# Editing a nanobody against a DUF982 protein

The target was a DUF982 domain-containing protein from the Rhizobium/Agrobacterium group, possibly a single domain of it. The site was a largely helical surface, bordered by strand and loop, that mixed hydrophobic and charged side chains.

Target sequence: MQTSWQKPVRVAFGHLGTEVINGPFEALALLTDRWPDMRGPHFVKARSACRAALDGRRTPEEARQHFEQAVSEAQLHLN

Starting nanobody (VHH): QVQLQESGGGLVQPGGSLRLSCSASGSIYSFFRMGWYRQALGKQRELVANISYSGSANYIDSVKGRFTISRDNAKNMVYLQMNSLKPEDTAVYFCNAKQLTLGPNFEVKTYWGQGTQVTVSS

Modelled complex:
């Protein structure tokens, strides 16, 4: 699973620090491991798109777009 | 069954160096995060450093500039280069790895090694 994004996504957990996410594998891991309990439609789409990118059914950049939307939905973007 | 095995611990004088290694066996899945924790006598286990699959490293303040974490994804190895060692670095060092399984359900599993002793004494 050697897919990566040309530009990483930074995810901010407040005082818990910032994660640098470089592709669908790391994104899916973060969505599974540390995602807040408030799980909206963009969380669902991001999880599906990241899995699809790992399976070769979607592009890595399509998954990136959905992941960014999930980060914004969860309010985990940098201020 | 995933097993983590540490090596490279030992006794060293202050200012000395050690390189810890940890190998992970028993899995076909990649580890999205690997790292090192330590536990000094009478204290709680604390994070020392971790590193993501893509190589993004984090360190606690007390080891920044002295310790370097790295990993080899092809071999499922993680390393901790410890330079300028101080008596307060004396602890059992534990390897940690987090795995994402991509079966019908996504699961995160966390694994620990048995630990390796690092003693810094004059």
């Amino acid at each position: 699973m050697q897919t990566s994004w040309q530009k990483p996504v930074r995810v901010a957990f407040g005082h818990l620090g910032t994660e640098v996410i470089n592709g669908p594998f790391e994104a899916l891991a973060l969505l599974t491991d540390r995602w807040p309990d408030m799980r909206g439609p963009h969380f669902v789409k991001a999880r599906s798109a990241c899995r699809a990118a790992l399976d070769g059914r979607r592009t890595p950049e399509e998954a990136r777009q959905h992941f960014e939307q999930a980060v914004s939905e969860a309010q985990l973007h940098l201020n | 069954q995933v097993q983590l095995q540490e090596s490279g611990g030992g006794l060293v004088q202050p200012g000395g160096s050690l390189r810890l290694s940890c190998s992970a066996s028993g899995s076909i899945y990649s580890f999205f995060r690997m790292g090192w924790y330590r536990q000094a006598l009478g204290k709680q286990r604390e994070l020392v450093a971790n590193i993501s699959y893509s190589g993004s490293a984090n360190y606690i303040d007390s080891v920044k500039g002295r310790f370097t974490i790295s990993r080899d994804n092809a071999k499922n190895m993680v390393y901790l280069q410890m330079n300028s060692l101080k008596p307060e670095d004396t602890a059992v060092y534990f390897c940690n790895a987090k795995q994402l399984t991509l079966g019908p359900n996504f699961e995160v599993k966390t694994y620990w090694g048995q630990g390796t002793q690092v003693t810094v004494s004059s």

Residues are numbered sequentially along each chain, not by an antibody scheme. All structures and binding outcomes here were computed, not measured. Every edit was made to the nanobody, and each design was built on and compared with the incumbent, the best design so far.

## 1. R33->H

R33, in CDR1, formed a salt bridge with the target's E19. Histidine there was predicted to destabilize the complex. H33 still hydrogen-bonded to E19, but a shorter, mostly neutral side chain was probably a poor substitute for arginine's charge.

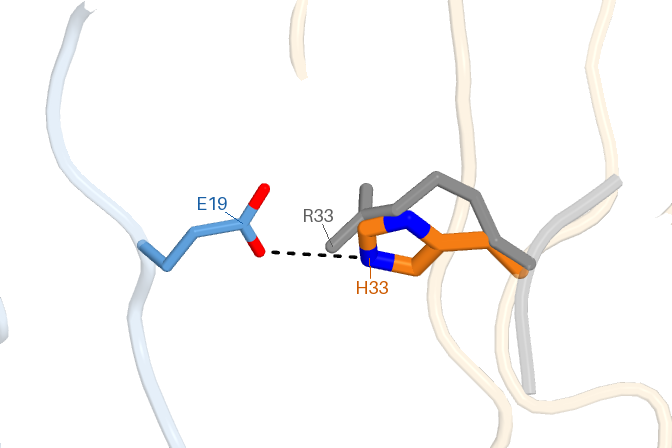
R33->H beside the target's E19, with the old side chain gray, the new one orange and target residues blue. Only one of the repeated predictions is pictured each time, with dashes for its possible hydrogen bonds; the description keeps to bonds found in a majority of the models.

## 2. L100->H

L100, in CDR3, lay against the target's F25, L28, A29 and T32. This edit was predicted to be severely damaging, and no reliable binding pose emerged. A polar ring probably suited this largely hydrophobic helical patch poorly.

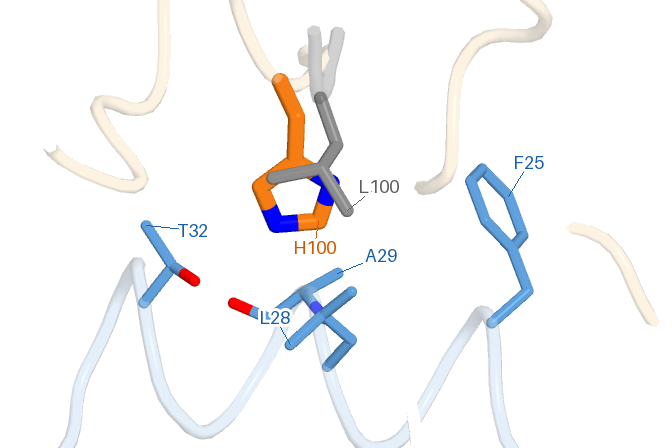
L100->H, overlaid on the incumbent's pose, with the target's F25, L28, A29 and T32.

## 3. S56->N

S56, in CDR2, only grazed the target's V20 and N22. Asparagine was predicted to be tolerated, with essentially no change. N56 rested against V20, but the added contact brought no clear benefit, and the starting design remained the incumbent.

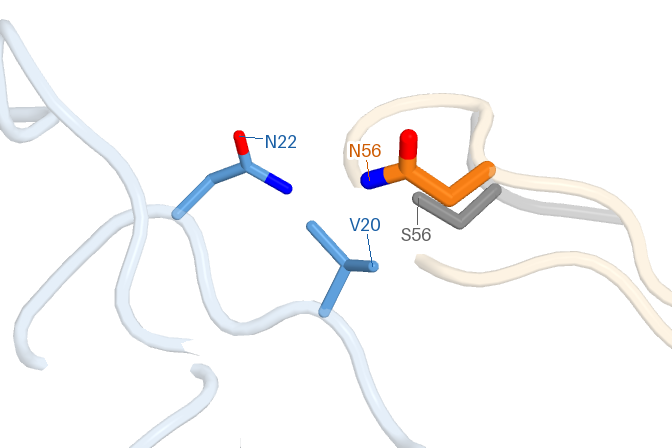
S56->N near the target's V20 and N22.

## 4. V108->L

V108, in CDR3, packed against the target's T32 and D33. The leucine design was inferior by the score. L108 reached the same residues, while the binder's L100 lost contact with the target's F25. The extra bulk may have nudged CDR3 out of place.

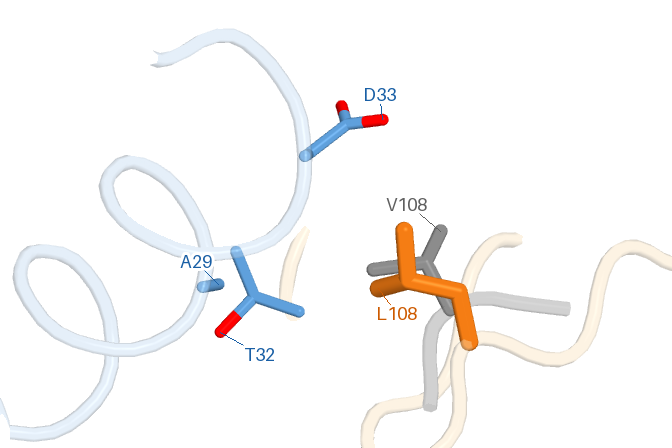
V108->L with the target's A29, T32 and D33.

## 5. S52->H + S54->I

In CDR2, S52 brushed the target's E26, while S54 sat against N22 and hydrogen-bonded to both N22 and E26. The pair was predicted to destabilize the complex greatly, and the binder could not be placed reliably. Two larger side chains may have crowded this polar spot, though their effects could not be separated.

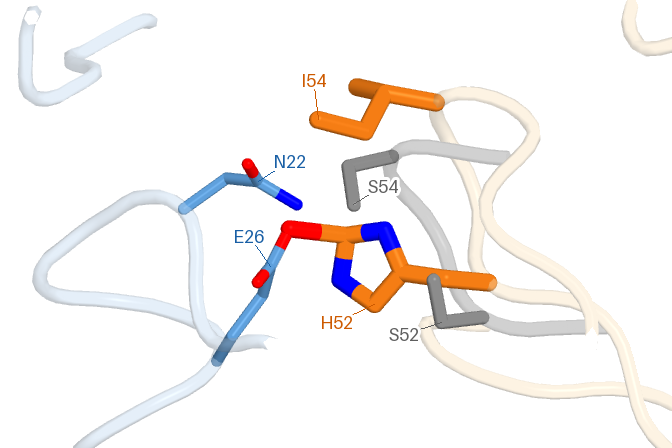
S52->H + S54->I near the target's N22 and E26.

## 6. S54->G + G103->D + F106->V

S54 hydrogen-bonded to the target's N22 and E26. In CDR3, G103 lightly touched the target's R51, and F106 lay against L28, R47 and R51. This design was far inferior by the score and had no dependable pose. With two loops altered at once, the cause could not be assigned.

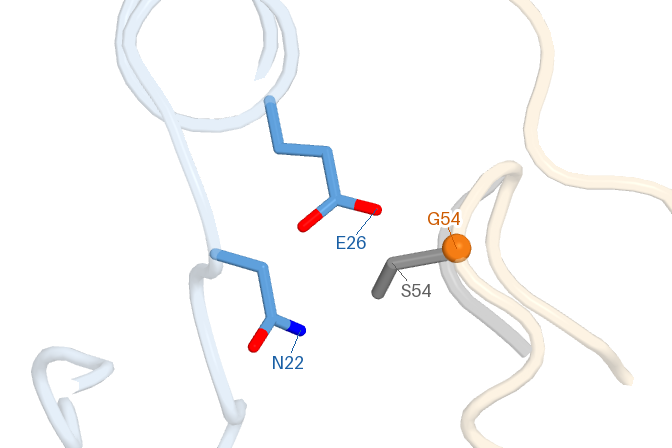
S54->G, overlaid on the incumbent's pose, with the target's N22 and E26.

## 7. S30->Y + F32->Q

Both CDR1 residues contacted the target's F25, and F32 also covered A29 and D33. Together the edits were predicted to be highly damaging, leaving the pose unresolved. Losing an aromatic ring from the helix face was a plausible cause, but so was crowding by tyrosine.

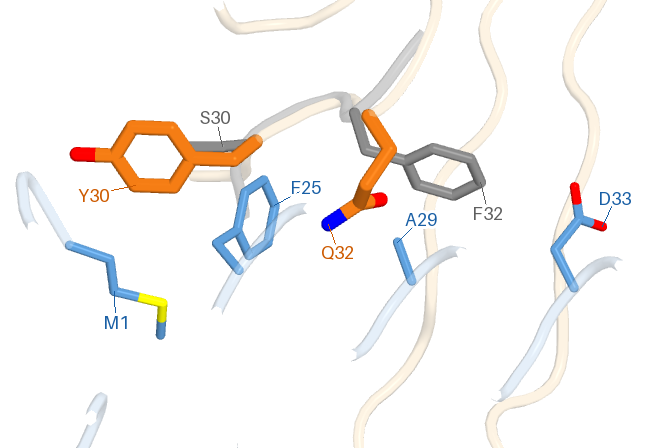
S30->Y + F32->Q, overlaid on the incumbent's pose, with the target's F25, A29 and D33.

## 8. F106->V

The ring of F106 lay against the target's L28, R47 and R51. Valine was predicted to stabilize the complex, and this design became the incumbent. V106 contacted L28 and T32, and the binder's L102 gained packing against R51. A smaller hydrophobic residue may have let CDR3 settle better. The edit was therefore unlikely to explain design 6 by itself.

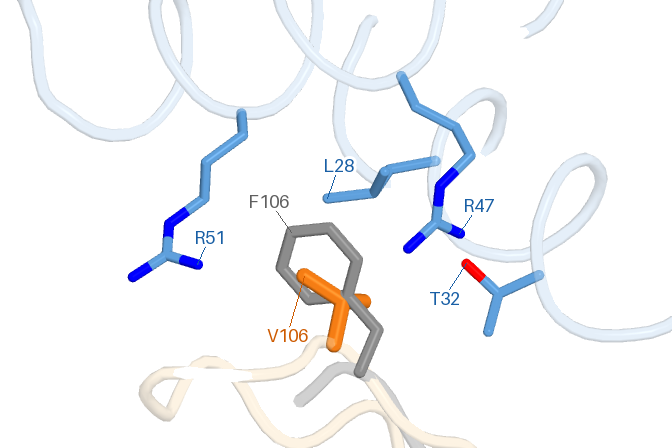
F106->V among the target's L28, T32, R47 and R51.

## 9. F32->L + G103->S

F32 covered the target's F25, A29 and D33, and G103 now made a backbone hydrogen bond to R51. The design was much inferior by the score, with no trustworthy pose. Leucine may have covered the helix less well, or serine may have disfavored a backbone shape that glycine allowed.

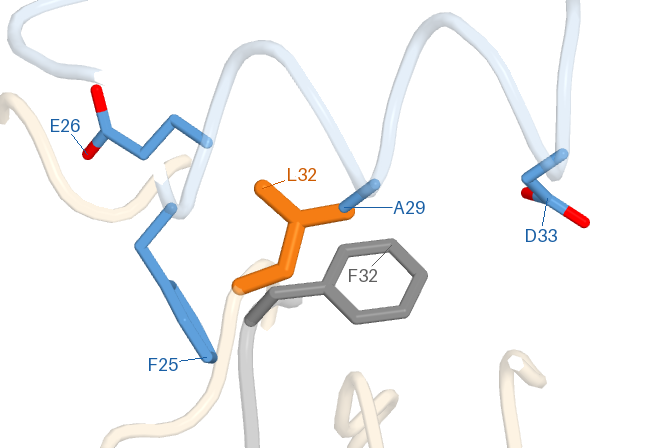
F32->L with the target's F25, E26, A29 and D33.

## 10. L100->R + V106->T

L100 contacted the target's F25, L28 and A29, and V106 contacted L28 and T32. These edits were predicted to destabilize the complex severely, and no reliable pose was found. Both put polar groups beside L28, probably an unwelcome place for them. Design 2 made arginine the likelier culprit without isolating it.

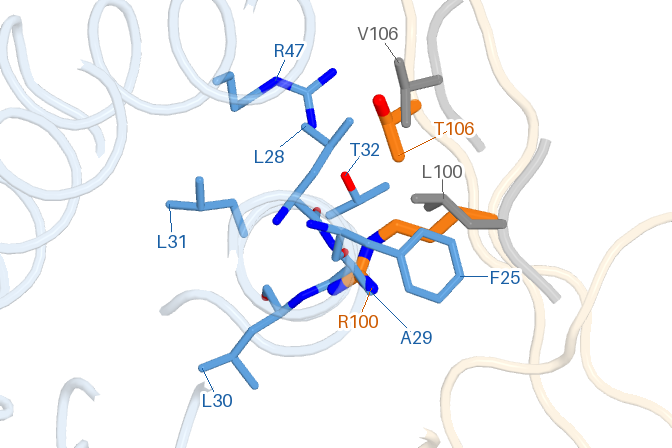
L100->R + V106->T, overlaid on the incumbent's pose, with target residues including F25, L28, A29 and T32.

## 11. S56->N + L102->F

S56 skimmed the target's V20, while L102 packed against R51 and made a backbone hydrogen bond to it. The combination was predicted to be advantageous, and both edits were carried forward.

N56 hydrogen-bonded to the backbone of V20, and F102 spread across L28, R51 and L54. The binder's Y53 gained contact with E26, and V106 traded T32 for R51. Since S56->N had been neutral earlier, the ring's wider hydrophobic reach was the likelier benefit, though L102->F was never tested alone.

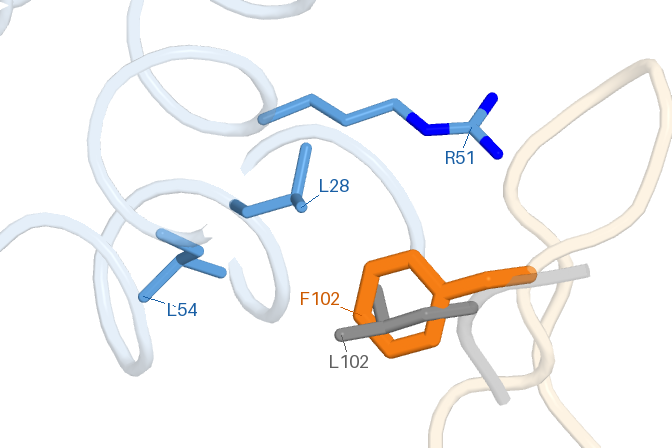
L102->F with the target's L28, R51 and L54.

## 12. N56->D

N56 hydrogen-bonded to the backbone of the target's V20. Aspartate was inferior by the score. D56 made only glancing contact with V20 and N22, and the binder's Y53 lost its packing and backbone hydrogen bond with E26. Aspartate lacks the amide's hydrogen-bond donor, and its charge was probably unfavorable near the target's E19 and E26.

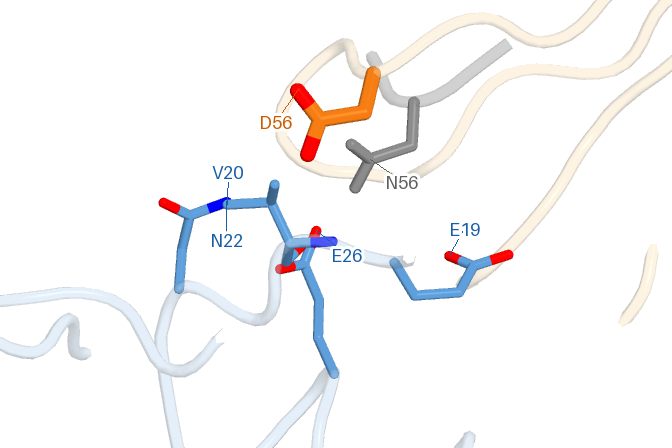
N56->D with the target's E19, V20, N22 and E26.

## 13. L100->M + G103->Y

L100 lay against the target's F25, L28, A29 and T32, and G103 made its backbone hydrogen bond to R51. The pair was predicted to be damaging. M100 kept all those partners but T32, which the binder's V106 picked up, while Y103 found no lasting contact. The lost bond to R51 may have mattered, but methionine could have shared the blame.

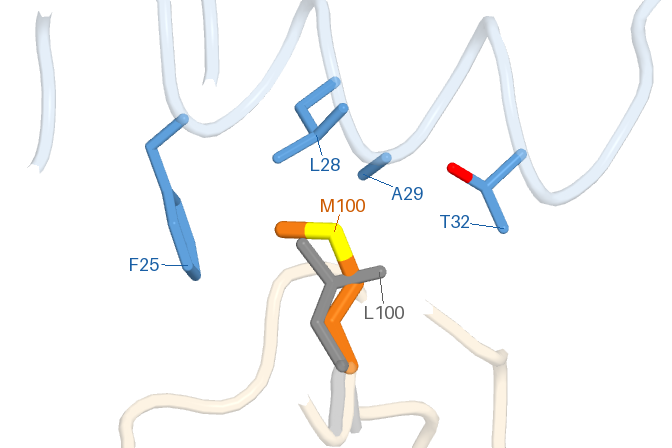
L100->M with the target's F25, L28, A29 and T32.

## 14. S30->P

S30 rested against the target's F25. Proline was about level with serine by the score, so the incumbent stayed. P30 kept the same contact, suggesting that this position did not need a hydroxyl.

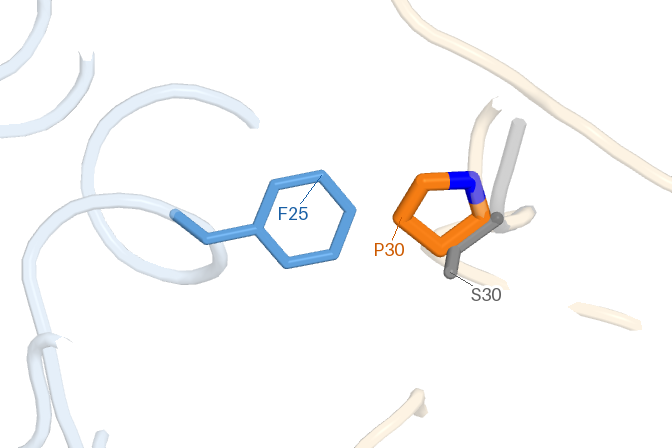
S30->P beside the target's F25.

## 15. S30->P + S54->G + E107->G

S30 contacted the target's F25, S54 hydrogen-bonded to N22 and E26, and E107 in CDR3 only brushed T32. This design was superior by the score and became the incumbent with all three edits.

P30 stayed on F25, joined by the binder's Y29. G54 and G107 barely reached the target, and the binder's S52 and Y53 also lost their hydrogen bonds to E26. The contacts did not readily explain the gain. Proline alone had been neutral, so the glycines may have helped, perhaps by relaxing the loops or removing a negative charge near the target's D33. With S54->G accepted here, G103->D became the main suspect in design 6.

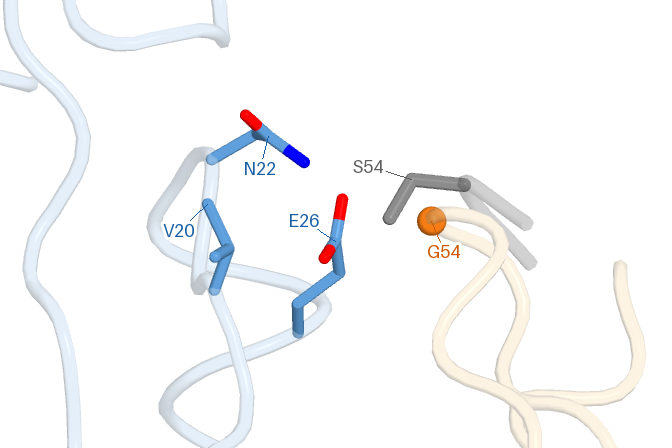
S54->G near the target's V20, N22 and E26.

## 16. L100->G

L100 still contacted the target's F25, L28, A29 and T32. Glycine was predicted to destabilize the complex drastically, and no convincing pose remained. Removing the side chain probably left a hole in the hydrophobic center of the interface.

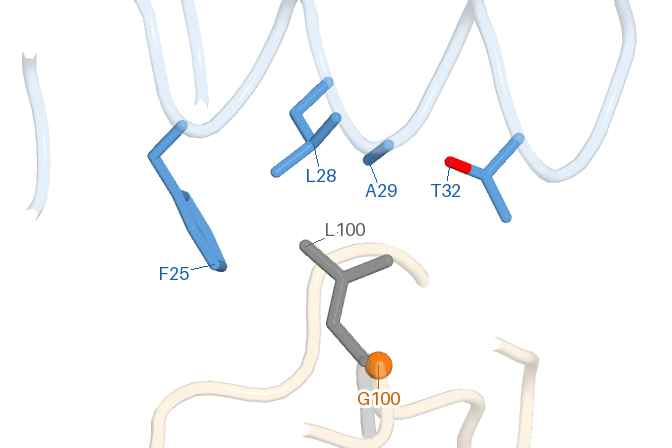
L100->G, overlaid on the incumbent's pose, with the target's F25, L28, A29 and T32.

## 17. L100->Y + F102->M

L100 occupied that same patch, and F102 lay against the target's L28 and L54. The design was far inferior by the score, and its placement was uncertain. Tyrosine may have been too large and polar for the leucine's niche, while methionine gave up the ring at 102. Neither effect was isolated.

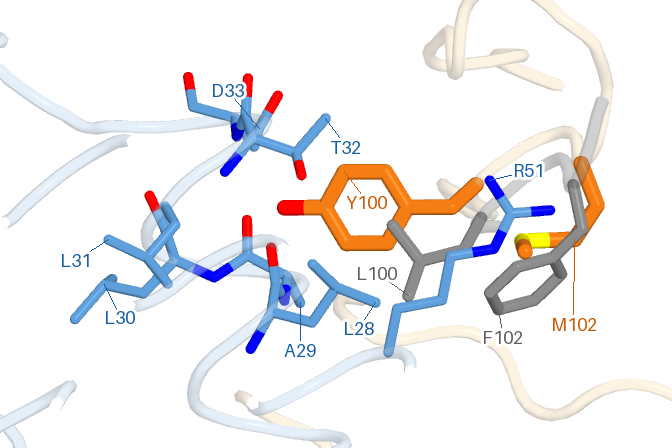
L100->Y + F102->M, overlaid on the incumbent's pose, with target residues including L28, A29, T32 and R51.

## 18. S52->R + G54->F + V108->N

S52 grazed the target's E19, G54 grazed N22 and E26, and V108 packed against D33. These edits were predicted to be very damaging.

The binder shifted its pose. R52 formed a salt bridge with D33, F54 lay against E19, I21, A29 and L30, and N108 had no stable partner. Meanwhile, the binder's F32 left F25 and A29, and R33 lost its salt bridge to E19. The bulkier CDR2 probably gained new contacts at the expense of more valuable ones.

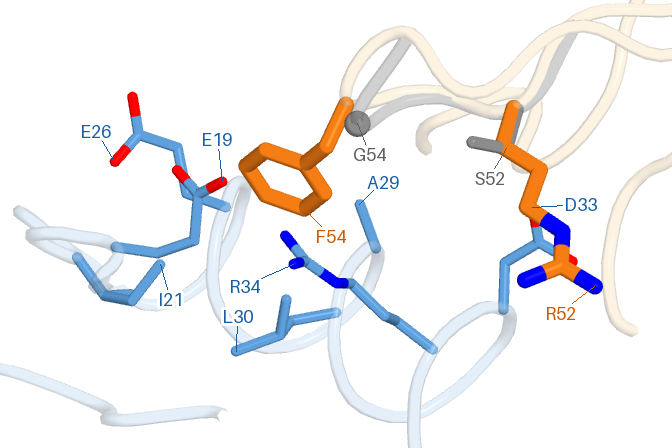
S52->R + G54->F, with the earlier binder overlaid on this design's pose, near target residues including E19, I21, A29, L30 and D33.

## What this target wants from a binder

Design 15 was the best overall, far superior to the start by the score and with a confidently predicted interface. It carried S30->P + S54->G + S56->N + L102->F + F106->V + E107->G.

Final sequence: QVQLQESGGGLVQPGGSLRLSCSASGSIYPFFRMGWYRQALGKQRELVANISYGGNANYIDSVKGRFTISRDNAKNMVYLQMNSLKPEDTAVYFCNAKQLTFGPNVGVKTYWGQGTQVTVSS

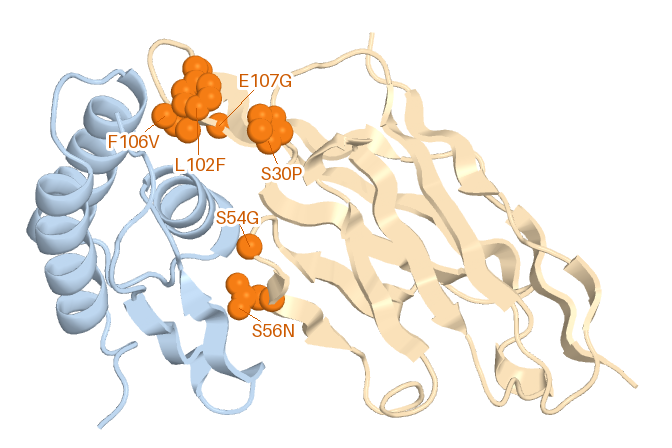
The whole final complex, with the target pale blue, the binder pale orange and side chains that differ from the start as orange spheres.

The predictions favored hydrophobic coverage of the target's F25, L28, A29 and T32, centered on the binder's L100, where no replacement matched leucine. The binder's Y29, P30, F32 and Y53 also gathered around F25. The best design had an aromatic ring at 102, reaching the target's L28 and L54, and valine was preferred to larger hydrophobic residues at 106 and 108.

Around this core, the predictions favored arginine at binder position 33, paired with the target's E19, and a neutral amide over an acid at 56, facing the V20 backbone. The binder's K98 formed a salt bridge with the target's D33 but was never varied. G103 supplied a backbone hydrogen bond to the target's R51.

The predictions argued most clearly against histidine or glycine at 100. They also counseled against bulk at 52 and 54 and against replacing F32 or G103, though those edits were only tested in combinations.